# Reading an antibody interface on RraB

An aspartate on a β-strand of RraB, the ribonuclease E inhibitor of Gammaproteobacteria, lies beside an aromatic patch and meets both a lysine and an arginine from our starting antibody Fv.

Target sequence: MITKDSLIEMFNNISINTDWDMSKPMLWGYFFTDSNKEKLEKIAPLLEAEGYRVIDIYLSDKDTPNDIDLWWLHIEKIEIHTPDTLLKSNAFFYKFAENNNIDSYDGMDVGPISNIQPNH

Starting Fv: VH: QVQLVQSGAEVKKPGASVKVSCKASGYTDTYYLMNWVRQAPGQGLEWMGWIFFASGETNYAQKVQGRVTMTADTSTSTAYMDLRSLRSDDTAVYYCARSPYKSRLSNRGSRIVWGQGTTVTVSS VL: DIVMTQTPLSLSVTPGQPASISCKSSQSLVNIFGKTLLYWYLQKPGQPPQLLIYEVSNRKSGVPDRFSGSGSGTDFTLKISRVEAEDVGIYYCMQASQSPWTFGQGTKVEIK

Predicted starting complex, target first:
């Protein structure tokens, strides 16, 4: 599970290594994984109802052709986080995955809003 | 089977251009970078740039800036690298390599998947 | 640009003996998410580079367990516990923490 210390470290690294203003809305991405694509398709509307945009459901890269399929659900939301609010959101996503029999909640990313998707 | 399949070998004269293709066979997603890396005979590996498949945004290595154009066709899942004004020192094997668009805070590691390579020979 | 320095540049090994390759980066490879984007490749004669180790220590599926990666920050090591004939080739470390990707000079491993 993603720890509070990992979140604090991430925010510190962003402050040191970027010019991002984390007090302003940012584009946050969240990721779920499952071996069964249909389970991810079923929960996507539930996450949309919670205010997230579904970006894609896609197959992970494999090391060998015989590896089992691993599918990703990528969702996004424009919001403001601190380490504490992000910890609460992660707790929600871990519980959401468990309640819906999703194999895993697999973390988040973040970036600036306006220049990420000019032609999507 | 998910793999990167590149176009065949090319022989060119100095001053010409070459366009190498890289088909991301079996992939349906566009939220990734296609990197291009080359290796001259007996030399190490040199990164040339990337294209973000979803948007067409590019980032080129300074050494090839102005001579390279990278493009992507999402309908065929194919990336292209066009290198112009070829010189003899552009003789190399050219690889495409698929990587995540960006890293994330996660316990899973990210792989980088490579194509088989395309030999480009520039000789007078 | 991040400079990647490999040592040794050449290594001649008696079959069944261990080998160790060092890779040092000119700056930390840890990104804002705490990931260390350091990769190891083997290029066998006449073949494209093939991934052995991703993100410092993760072995790609199908890579023998005699290969192991370790390190942190700027100092990384690839170990082969028992070198076999099929392990001959040039080993590269590579960083993907920032553009441009940069590679070590390569370490040629040969059988004595």
């Amino acid at each position: 599970m993603i720890t509070k210390d990992s979140l604090i470290e991430m925010f510190n690294n962003i402050s040191i290594n970027t010019d991002w203003d984390m007090s302003k809305p940012m584009l946050w991405g969240y990721f779920f994984t499952d071996s069964n694509k249909e389970k991810l398709e079923k929960i996507a509307p539930l996450l949309e109802a919670e205010g997230y945009r579904v970006i894609d459901i896609y197959l992970s890269d494999k090391d060998t052709p015989n590896d089992i399929d691993l599918w990703w659900l990528h969702i996004e939301k424009i919001e403001i986080h601190t380490p504490d609010t992000l910890l609460k959101s992660n707790a929600f996503f871990y519980k959401f995955a468990e309640n819906n029999n999703i194999d895993s909640y697999d973390g988040m990313d973040v970036g600036p809003i306006s220049n990420i998707q000019p032609n999507h | 089977q998910v793999q990167l399949v590149q176009s065949g070998a090319e022989v060119k004269k100095p001053g010409a251009s070459v366009k190498v293709s890289c088909k991301a066979s079996g992939y349906t997603d566009t939220y990734y970078l296609m990197n291009w890396v080359r290796q001259a005979p007996g030399q190490g590996l040199e990164w040339m740039g990337w294209i973000f498949f979803a948007s067409g945004e590019t980032n080129y290595a300074q050494k090839v800036q102005g001579r390279v154009t990278m493009t992507a066709d999402t309908s065929t899942s194919t990336a292209y690298m066009d290198l112009r004004s070829l010189r003899s020192d552009d003789t190399a094997v050219y690889y495409c390599a698929r990587s995540p668009y960006k890293s994330r805070l996660s316990n899973r590691g990210s792989r980088i998947v490579w194509g088989q390579g395309t030999t480009v020979t520039v000789s007078s | 640009d991040i400079v990647m320095t490999q040592t040794p540049l050449s290594l001649s090994v008696t079959p069944g003996q261990p080998a160790s390759i060092s890779c040092k980066s000119s700056q930390s490879l840890v990104n804002i998410f705490g990931k260390t984007l350091l990769y190891w490749y083997l290029q066998k004669p006449g073949q494209p580079p093939q991934l052995l180790i991703y993100e410092v220590s993760n072995r790609k599926s199908g890579v023998p367990d005699r290969f192991s990666g370790s390190g942190s920050g700027t100092d990384f090591t690839l170990k082969i516990s028992r070198v076999e004939a099929e392990d001959v080739g040039i080993y590269y470390c590579m960083q993907a923490s920032q553009s441009p990707w940069t590679f070590g000079q390569g370490t040629k491993v040969e059988i004595k």

Every structure and binding outcome here is a computer prediction, not a measurement. H: and L: mark the antibody's heavy and light chains, each numbered sequentially; unprefixed residues, like that aspartate, Asp109, are the target's. Each mutant is compared with the parent, the best design so far.

## 1. CDR-H3

Applied to this binder, H:Lys102Arg/H:Leu105Ser is predicted to benefit binding, and becomes the parent. The arginine keeps the Asp109 salt bridge, lies along Val110 and Gly111, and hydrogen-bonds to the Leu27 and Pro112 backbones. The serine gives up leucine's hydrophobic contacts with Ile2 and Met10 but adds a bond to the Met108 backbone. As the antibody resettles, both plausibly profit from accessible main chain.

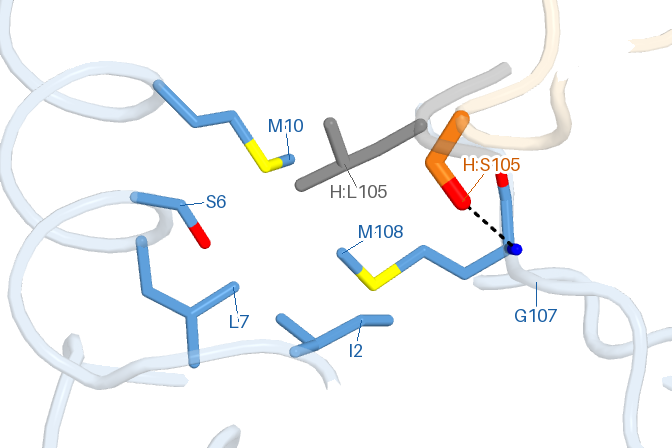
H:Leu105Ser near Ile2, Met10 and Met108, with the old side chain gray, the new one orange and target residues blue. Only one of the repeated predictions is pictured each time, with dashes for its possible hydrogen bonds; the text goes by what most predictions agree on, which may be fewer bonds.

## 2. CDR-H2 and CDR-H3

Per the model, H:Glu57Thr/H:Arg98Lys/H:Tyr101His probably leaves recognition intact, so the parent stays. H:Thr57 loses touch with Asn115, and neither residue at H:101 makes lasting contact. H:Lys98 preserves the Asp61 salt bridge, suggesting that either positive side chain serves.

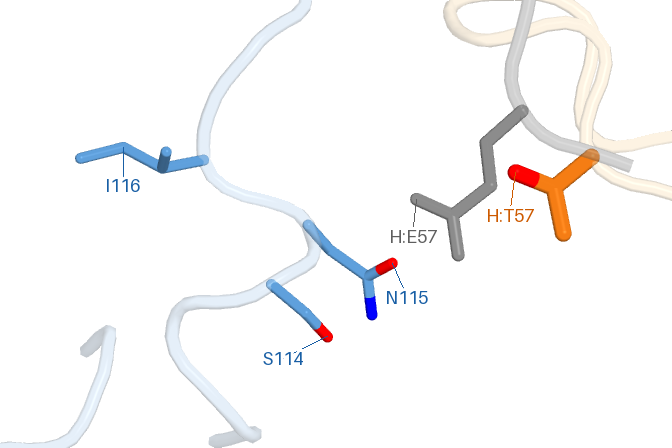
H:Glu57Thr beside Ser114, Asn115 and Ile116.

## 3. CDR-H3

Here H:Ser103Gly/H:Ser106Ile lowers predicted binding sharply. H:Ser106 rested against Asp106, which isoleucine only grazes; H:103 is peripheral either way. The antibody moves, and H:Arg102 loses its Pro112 bond. A greasy group beside a carboxylate, or a loop loosened by glycine, could be responsible.

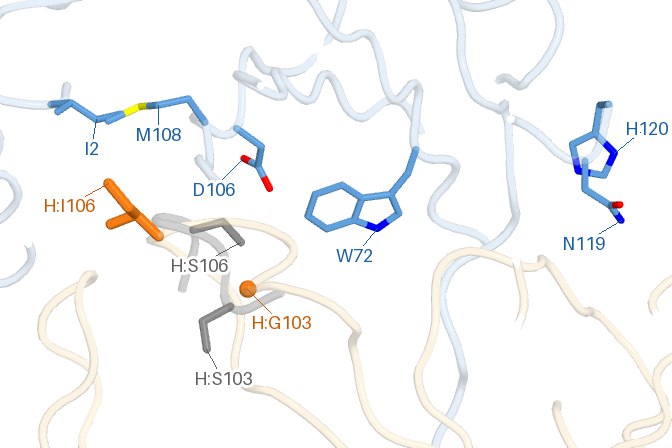
H:Ser106Ile and H:Ser103Gly, with Ile2, Asp106 and Asn119.

## 4. CDR-H1 and CDR-H3

H:Tyr27Thr/H:Arg102Tyr is predicted to be highly detrimental to binding. H:27 loses only a marginal Asp61 contact. H:Tyr102 finds Phe31, His74 and Glu76 but abandons the salt bridge and backbone bonds, and the displaced H:Ser105 leaves Met108. Aromatic packing seems a poor substitute for that polar network.

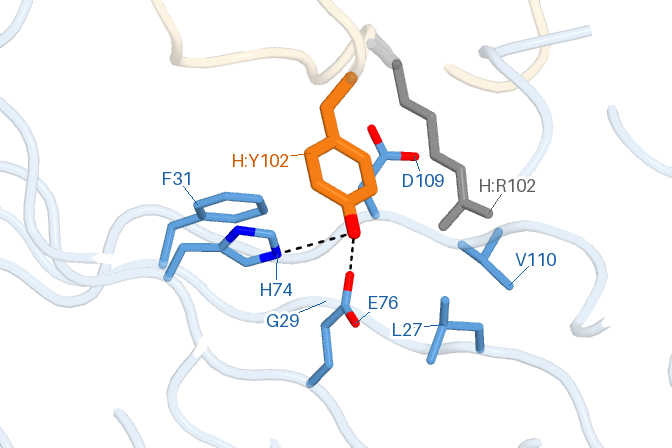
H:Arg102Tyr among Phe31, His74, Glu76 and Asp109.

## 5. CDR-H3 and CDR-L3

Per the model, H:Pro100Arg/L:Ser97Leu probably enhances recognition, and both changes carry forward. Neither old residue had a stable contact; now H:Arg100 brushes Trp72, and L:Leu97 brushes Asn119 and His120. Such faint contacts do not explain the gain.

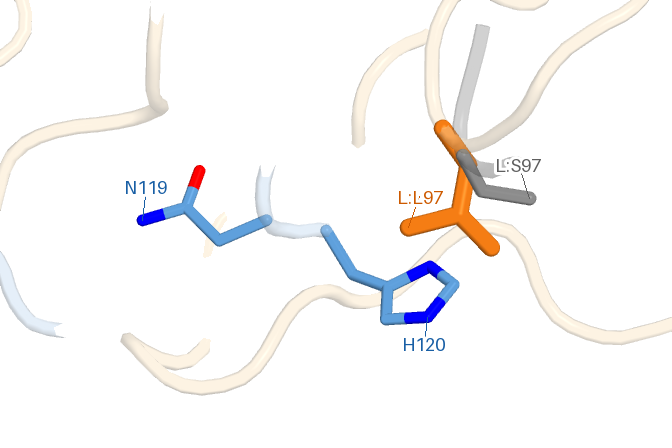
L:Ser97Leu near Asn119 and His120.

## 6. CDR-H2 and CDR-L3

Here H:Glu57Asp/L:Leu97Val keeps predicted binding steady, and the parent stands. The shorter acid still touches Ile116 but loses the bond to its backbone, which therefore looks dispensable. Valine skims Asn119 and His120 as leucine does.

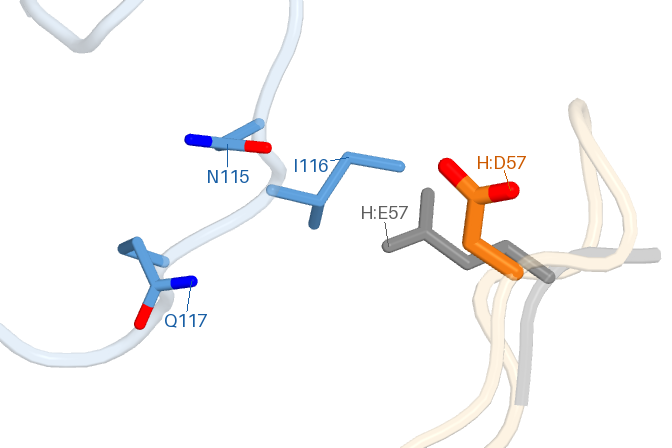
H:Glu57Asp beside Asn115, Ile116 and Gln117.

## 7. CDR-H1, CDR-H3 and CDR-L3

Applied to this parent, H:Leu33Phe/H:Arg102Asn/L:Leu97Tyr is predicted to harm binding greatly. H:Phe33 extends leucine's Pro118 contact to Ile116 and Gln117, while L:Tyr97 stays marginal. H:Asn102 loses the backbone bonds, presumably for want of reach. The rearranged complex also separates H:Arg104 from Phe31 and Tyr58 and brings H:Asp29 near the like-charged Asp56.

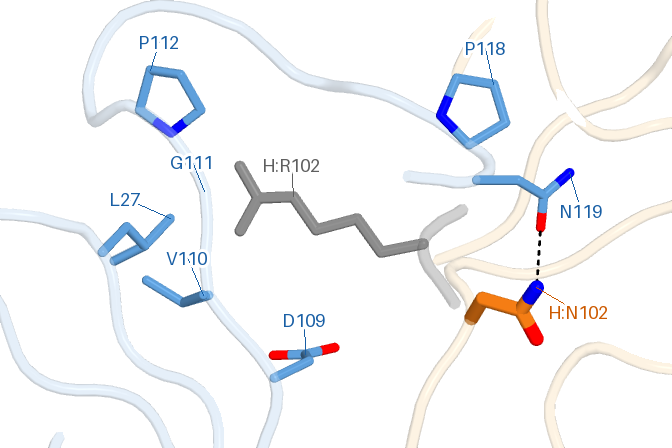
H:Arg102Asn with Leu27, Asp109, Pro112 and Asn119.

## 8. CDR-H1 and CDR-H3

Per the model, H:Leu33Met/H:Arg102Lys/H:Arg111Gly probably impairs recognition severely. The mutant cannot be placed reliably, so its contacts are unknown. In the parent, H:Leu33 meets Pro118, H:Arg102 grips the backbone, and H:Arg111 pairs with Asp63. Glycine cannot form that salt bridge, and lysine has fewer hydrogen-bond donors than arginine; either could matter.

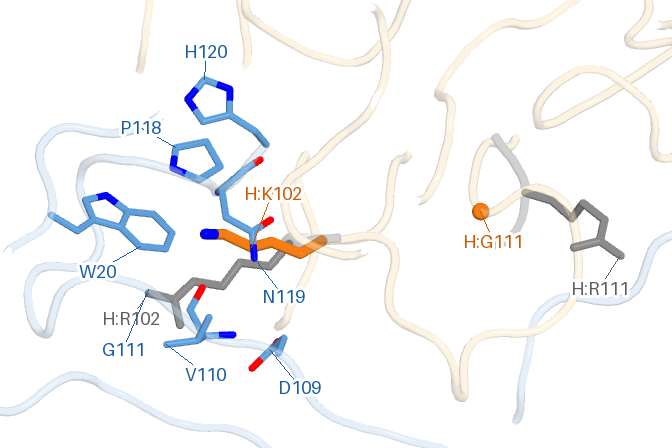
H:Arg102Lys and H:Arg111Gly, overlaid on the parent's pose, with Asp109, Val110 and Gly111.

## 9. CDR-H1, CDR-H3 and CDR-L3

Here H:Asp29Tyr/H:Tyr101Pro/L:Ala96Asp raises predicted binding, giving a new parent. H:Tyr29 keeps the Tyr58 contact, adds Asp56 and hydrogen-bonds to His74. H:Pro101 settles against Ile116, whereas tyrosine only skirted Pro118 and Asn119. L:Asp96 bonds to Asn119 through both backbone and side chain, where alanine made no lasting contact. Each could contribute.

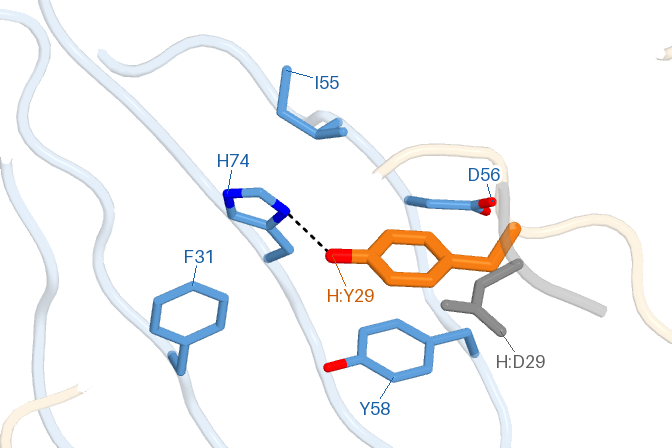
H:Asp29Tyr with Asp56, Tyr58 and His74.

## 10. CDR-H1 and CDR-H3

H:Tyr29Pro/H:Ser106Glu is predicted to be detrimental to binding. Proline forfeits all of tyrosine's contacts, and neighbouring H:Tyr31 loses His74 and Glu76. H:Glu106 replaces serine's hydrogen bond to Asp106 with a probably unfavourable meeting of acids.

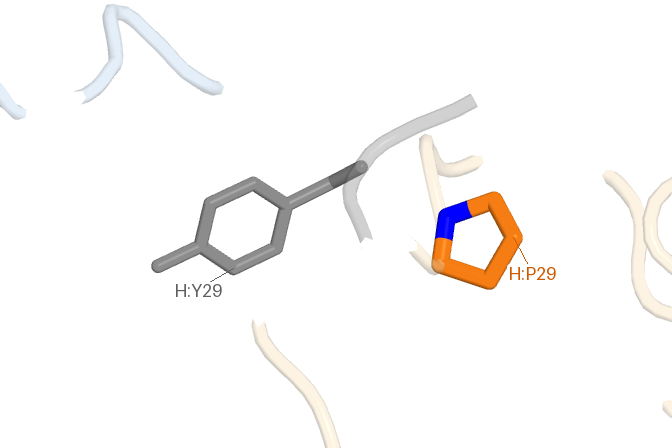
H:Tyr29Pro, with the parent overlaid on the new pose and no target residue near enough to draw.

## 11. CDR-H3 and CDR-L3

Per the model, H:Pro101Ser/H:Arg108Tyr/L:Asp96Gln probably weakens recognition greatly. H:Tyr108 retains Leu70 and Trp72 but loses the Asp106 salt bridge and Thr33 bond, hinting that packing alone is insufficient. However, H:Ser101 also slackens against Ile116, L:Gln96 releases Asn119, and H:Tyr29 disengages.

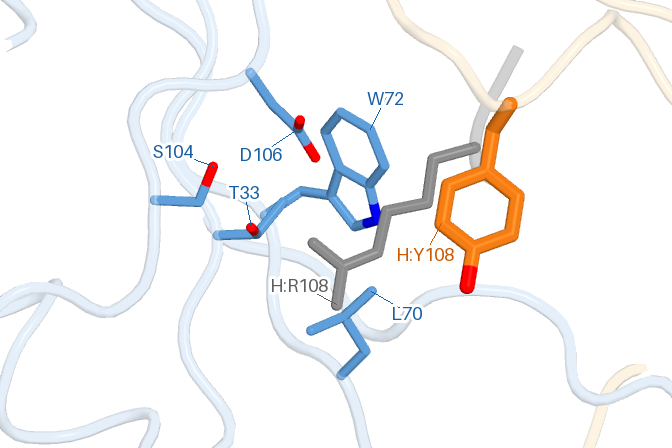
H:Arg108Tyr among Thr33, Leu70, Trp72 and Asp106.

## 12. CDR-L2 and CDR-L3

Here L:Ser61Asn/L:Asp96Leu holds predicted binding level, so the parent remains. L:Asn61 keeps the Asp63 contacts and adds a bond to Asp67. L:Leu96 retains only the backbone bond to Asn119, suggesting that the carboxylate is optional, unless the other change compensates.

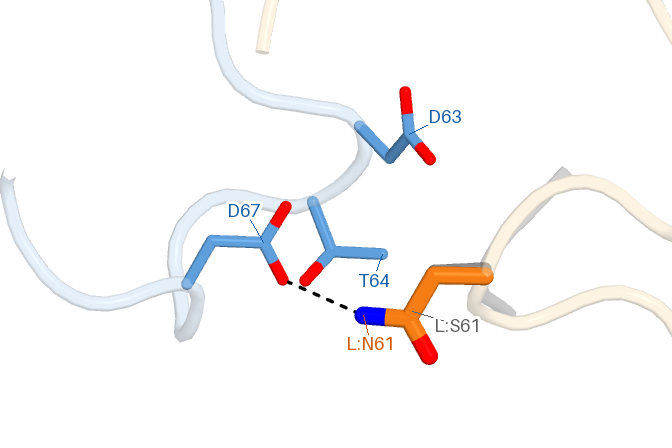
L:Ser61Asn beside Asp63, Thr64 and Asp67.

## 13. CDR-H3 and CDR-L1

Applied to this binder, H:Arg98Asn/L:Gly34Asn is predicted to hinder binding. L:Asn34 bonds to Glu9, whereas glycine merely grazed Asn13. But neutral H:Asn98 loses the Asp61 salt bridge, and H:Tyr29 again detaches. Since lysine was tolerated at H:98, the missing charge is a reasonable suspect.

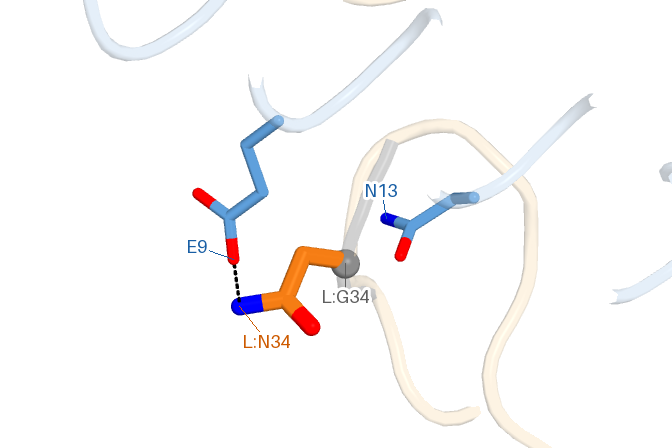
L:Gly34Asn near Glu9 and Asn13.

## 14. CDR-H1, CDR-H3 and CDR-L1

Per the model, H:Tyr31Val/H:Arg102Ser/L:Gly34Gln probably impairs recognition badly. H:Val31 trades Ile55, His74 and Glu76 for Asp56, H:Ser102 loses the whole stretch from Asp109 to Pro112, and the antibody repositions. New bonds from L:Gln34 to Glu9 and Asn13 apparently cannot make up for this.

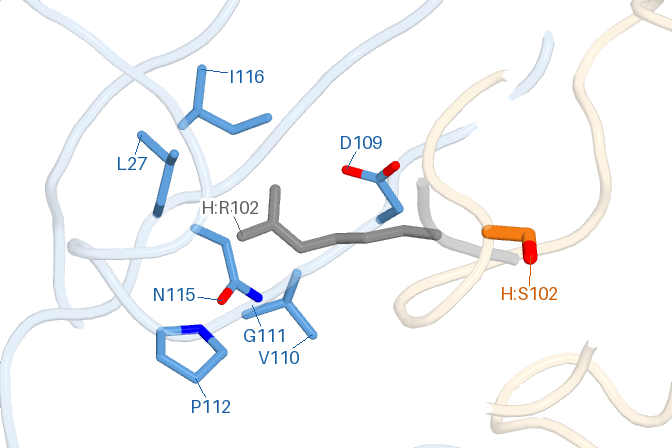
H:Arg102Ser with Asp109, Val110, Gly111 and Pro112.

## 15. CDR-H1 and CDR-H3

Here H:Tyr29Asp/H:Arg108Lys leaves predicted binding about the same, and the parent is kept. H:Asp29 touches only Tyr58, so tyrosine's extra contacts may matter less than they appear to. H:Lys108 loses Thr33 and Leu70 but keeps Trp72 and the Asp106 salt bridge, pointing to charge as the useful feature.

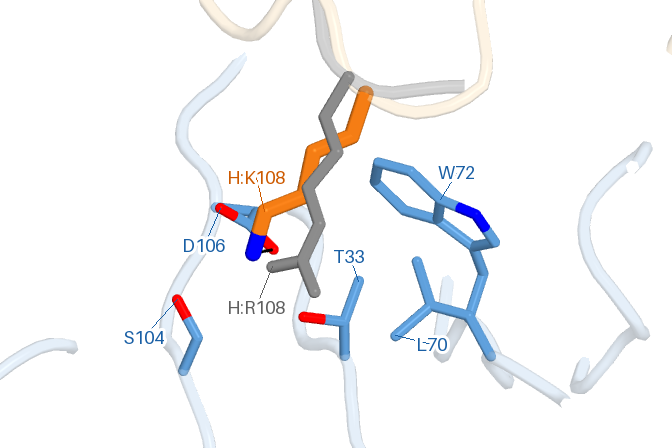
H:Arg108Lys with Thr33, Trp72 and Asp106.

## 16. CDR-H2 and CDR-H3

H:Glu57Asp/H:Arg100Pro/H:Pro101Leu is predicted to reduce binding. H:Asp57, tolerated earlier, loses Asn115 and the Ile116 backbone bond. H:100 swaps a faint Trp72 contact for one with Asn119, H:Leu101 meets Ile116 more loosely than proline, and H:Tyr29 lets go. Moving the proline may reshape the loop unfavourably.

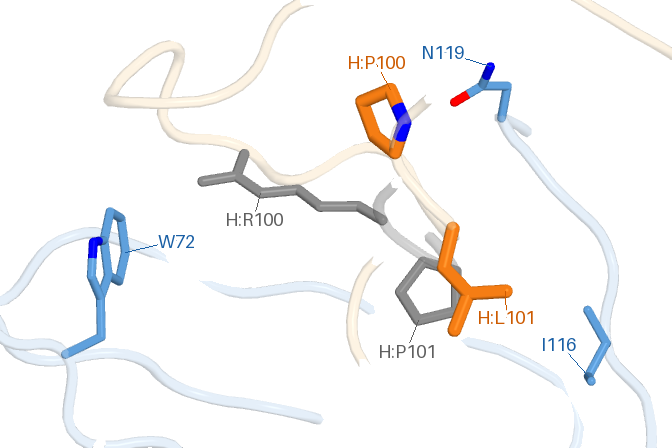
H:Pro101Leu and H:Arg100Pro with Trp72, Ile116 and Asn119.

## The resulting design

The best design is mutant 9, which accumulates H:Asp29Tyr/H:Pro100Arg/H:Tyr101Pro/H:Lys102Arg/H:Leu105Ser/L:Ala96Asp/L:Ser97Leu. It is predicted to bind far better than the start, with a confidently modelled interface.

Final Fv: VH: QVQLVQSGAEVKKPGASVKVSCKASGYTYTYYLMNWVRQAPGQGLEWMGWIFFASGETNYAQKVQGRVTMTADTSTSTAYMDLRSLRSDDTAVYYCARSRPRSRSSNRGSRIVWGQGTTVTVSS VL: DIVMTQTPLSLSVTPGQPASISCKSSQSLVNIFGKTLLYWYLQKPGQPPQLLIYEVSNRKSGVPDRFSGSGSGTDFTLKISRVEAEDVGIYYCMQDLQSPWTFGQGTKVEIK

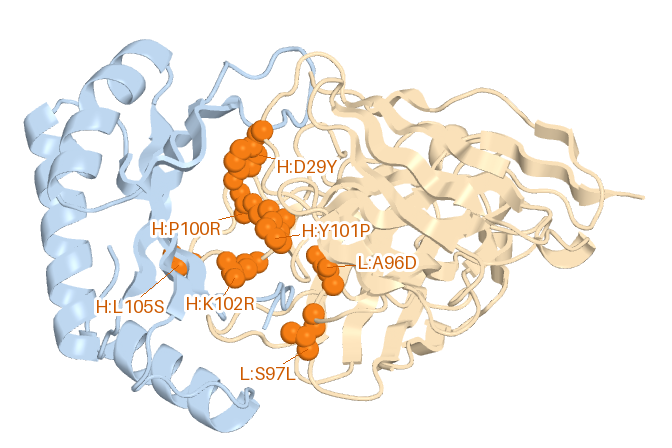
The final complex, with RraB pale blue, the antibody pale orange and changed side chains as orange spheres.

## What the predictions favor

The predictions favor a basic CDR-H3 against this acidic surface. The strongest pattern is arginine at H:102, running along Asp109 to Gly111 and bonding to the Pro112 backbone, although the Asp109 salt bridge is absent from later parents. Every mutant replacing it fares far worse, always alongside other changes.

Positive charge is also favored at H:98 for Asp61 and H:108 for Asp106, where lysine seems to serve, and probably at H:111 for Asp63. Small polar serines suit H:105 and H:106, facing the Met108 backbone and Asp106.

Around this core, H:Arg104 engages Phe31 and Tyr58, and H:Tyr31 meets His74 and Glu76. H:Trp50, H:Phe52, H:Leu33 and H:Pro101 supply nonpolar surface for Ile116 and Pro118, while L:Ile32 and L:Phe33 cover Ile14, Trp20 and Met10. H:29, H:57, L:61, L:96 and L:97 tolerate some variation.

The predictions argue against neutralizing the basic anchors, placing a hydrophobic or acidic residue at H:106, or trading central contacts for extra hydrogen bonds at the rim.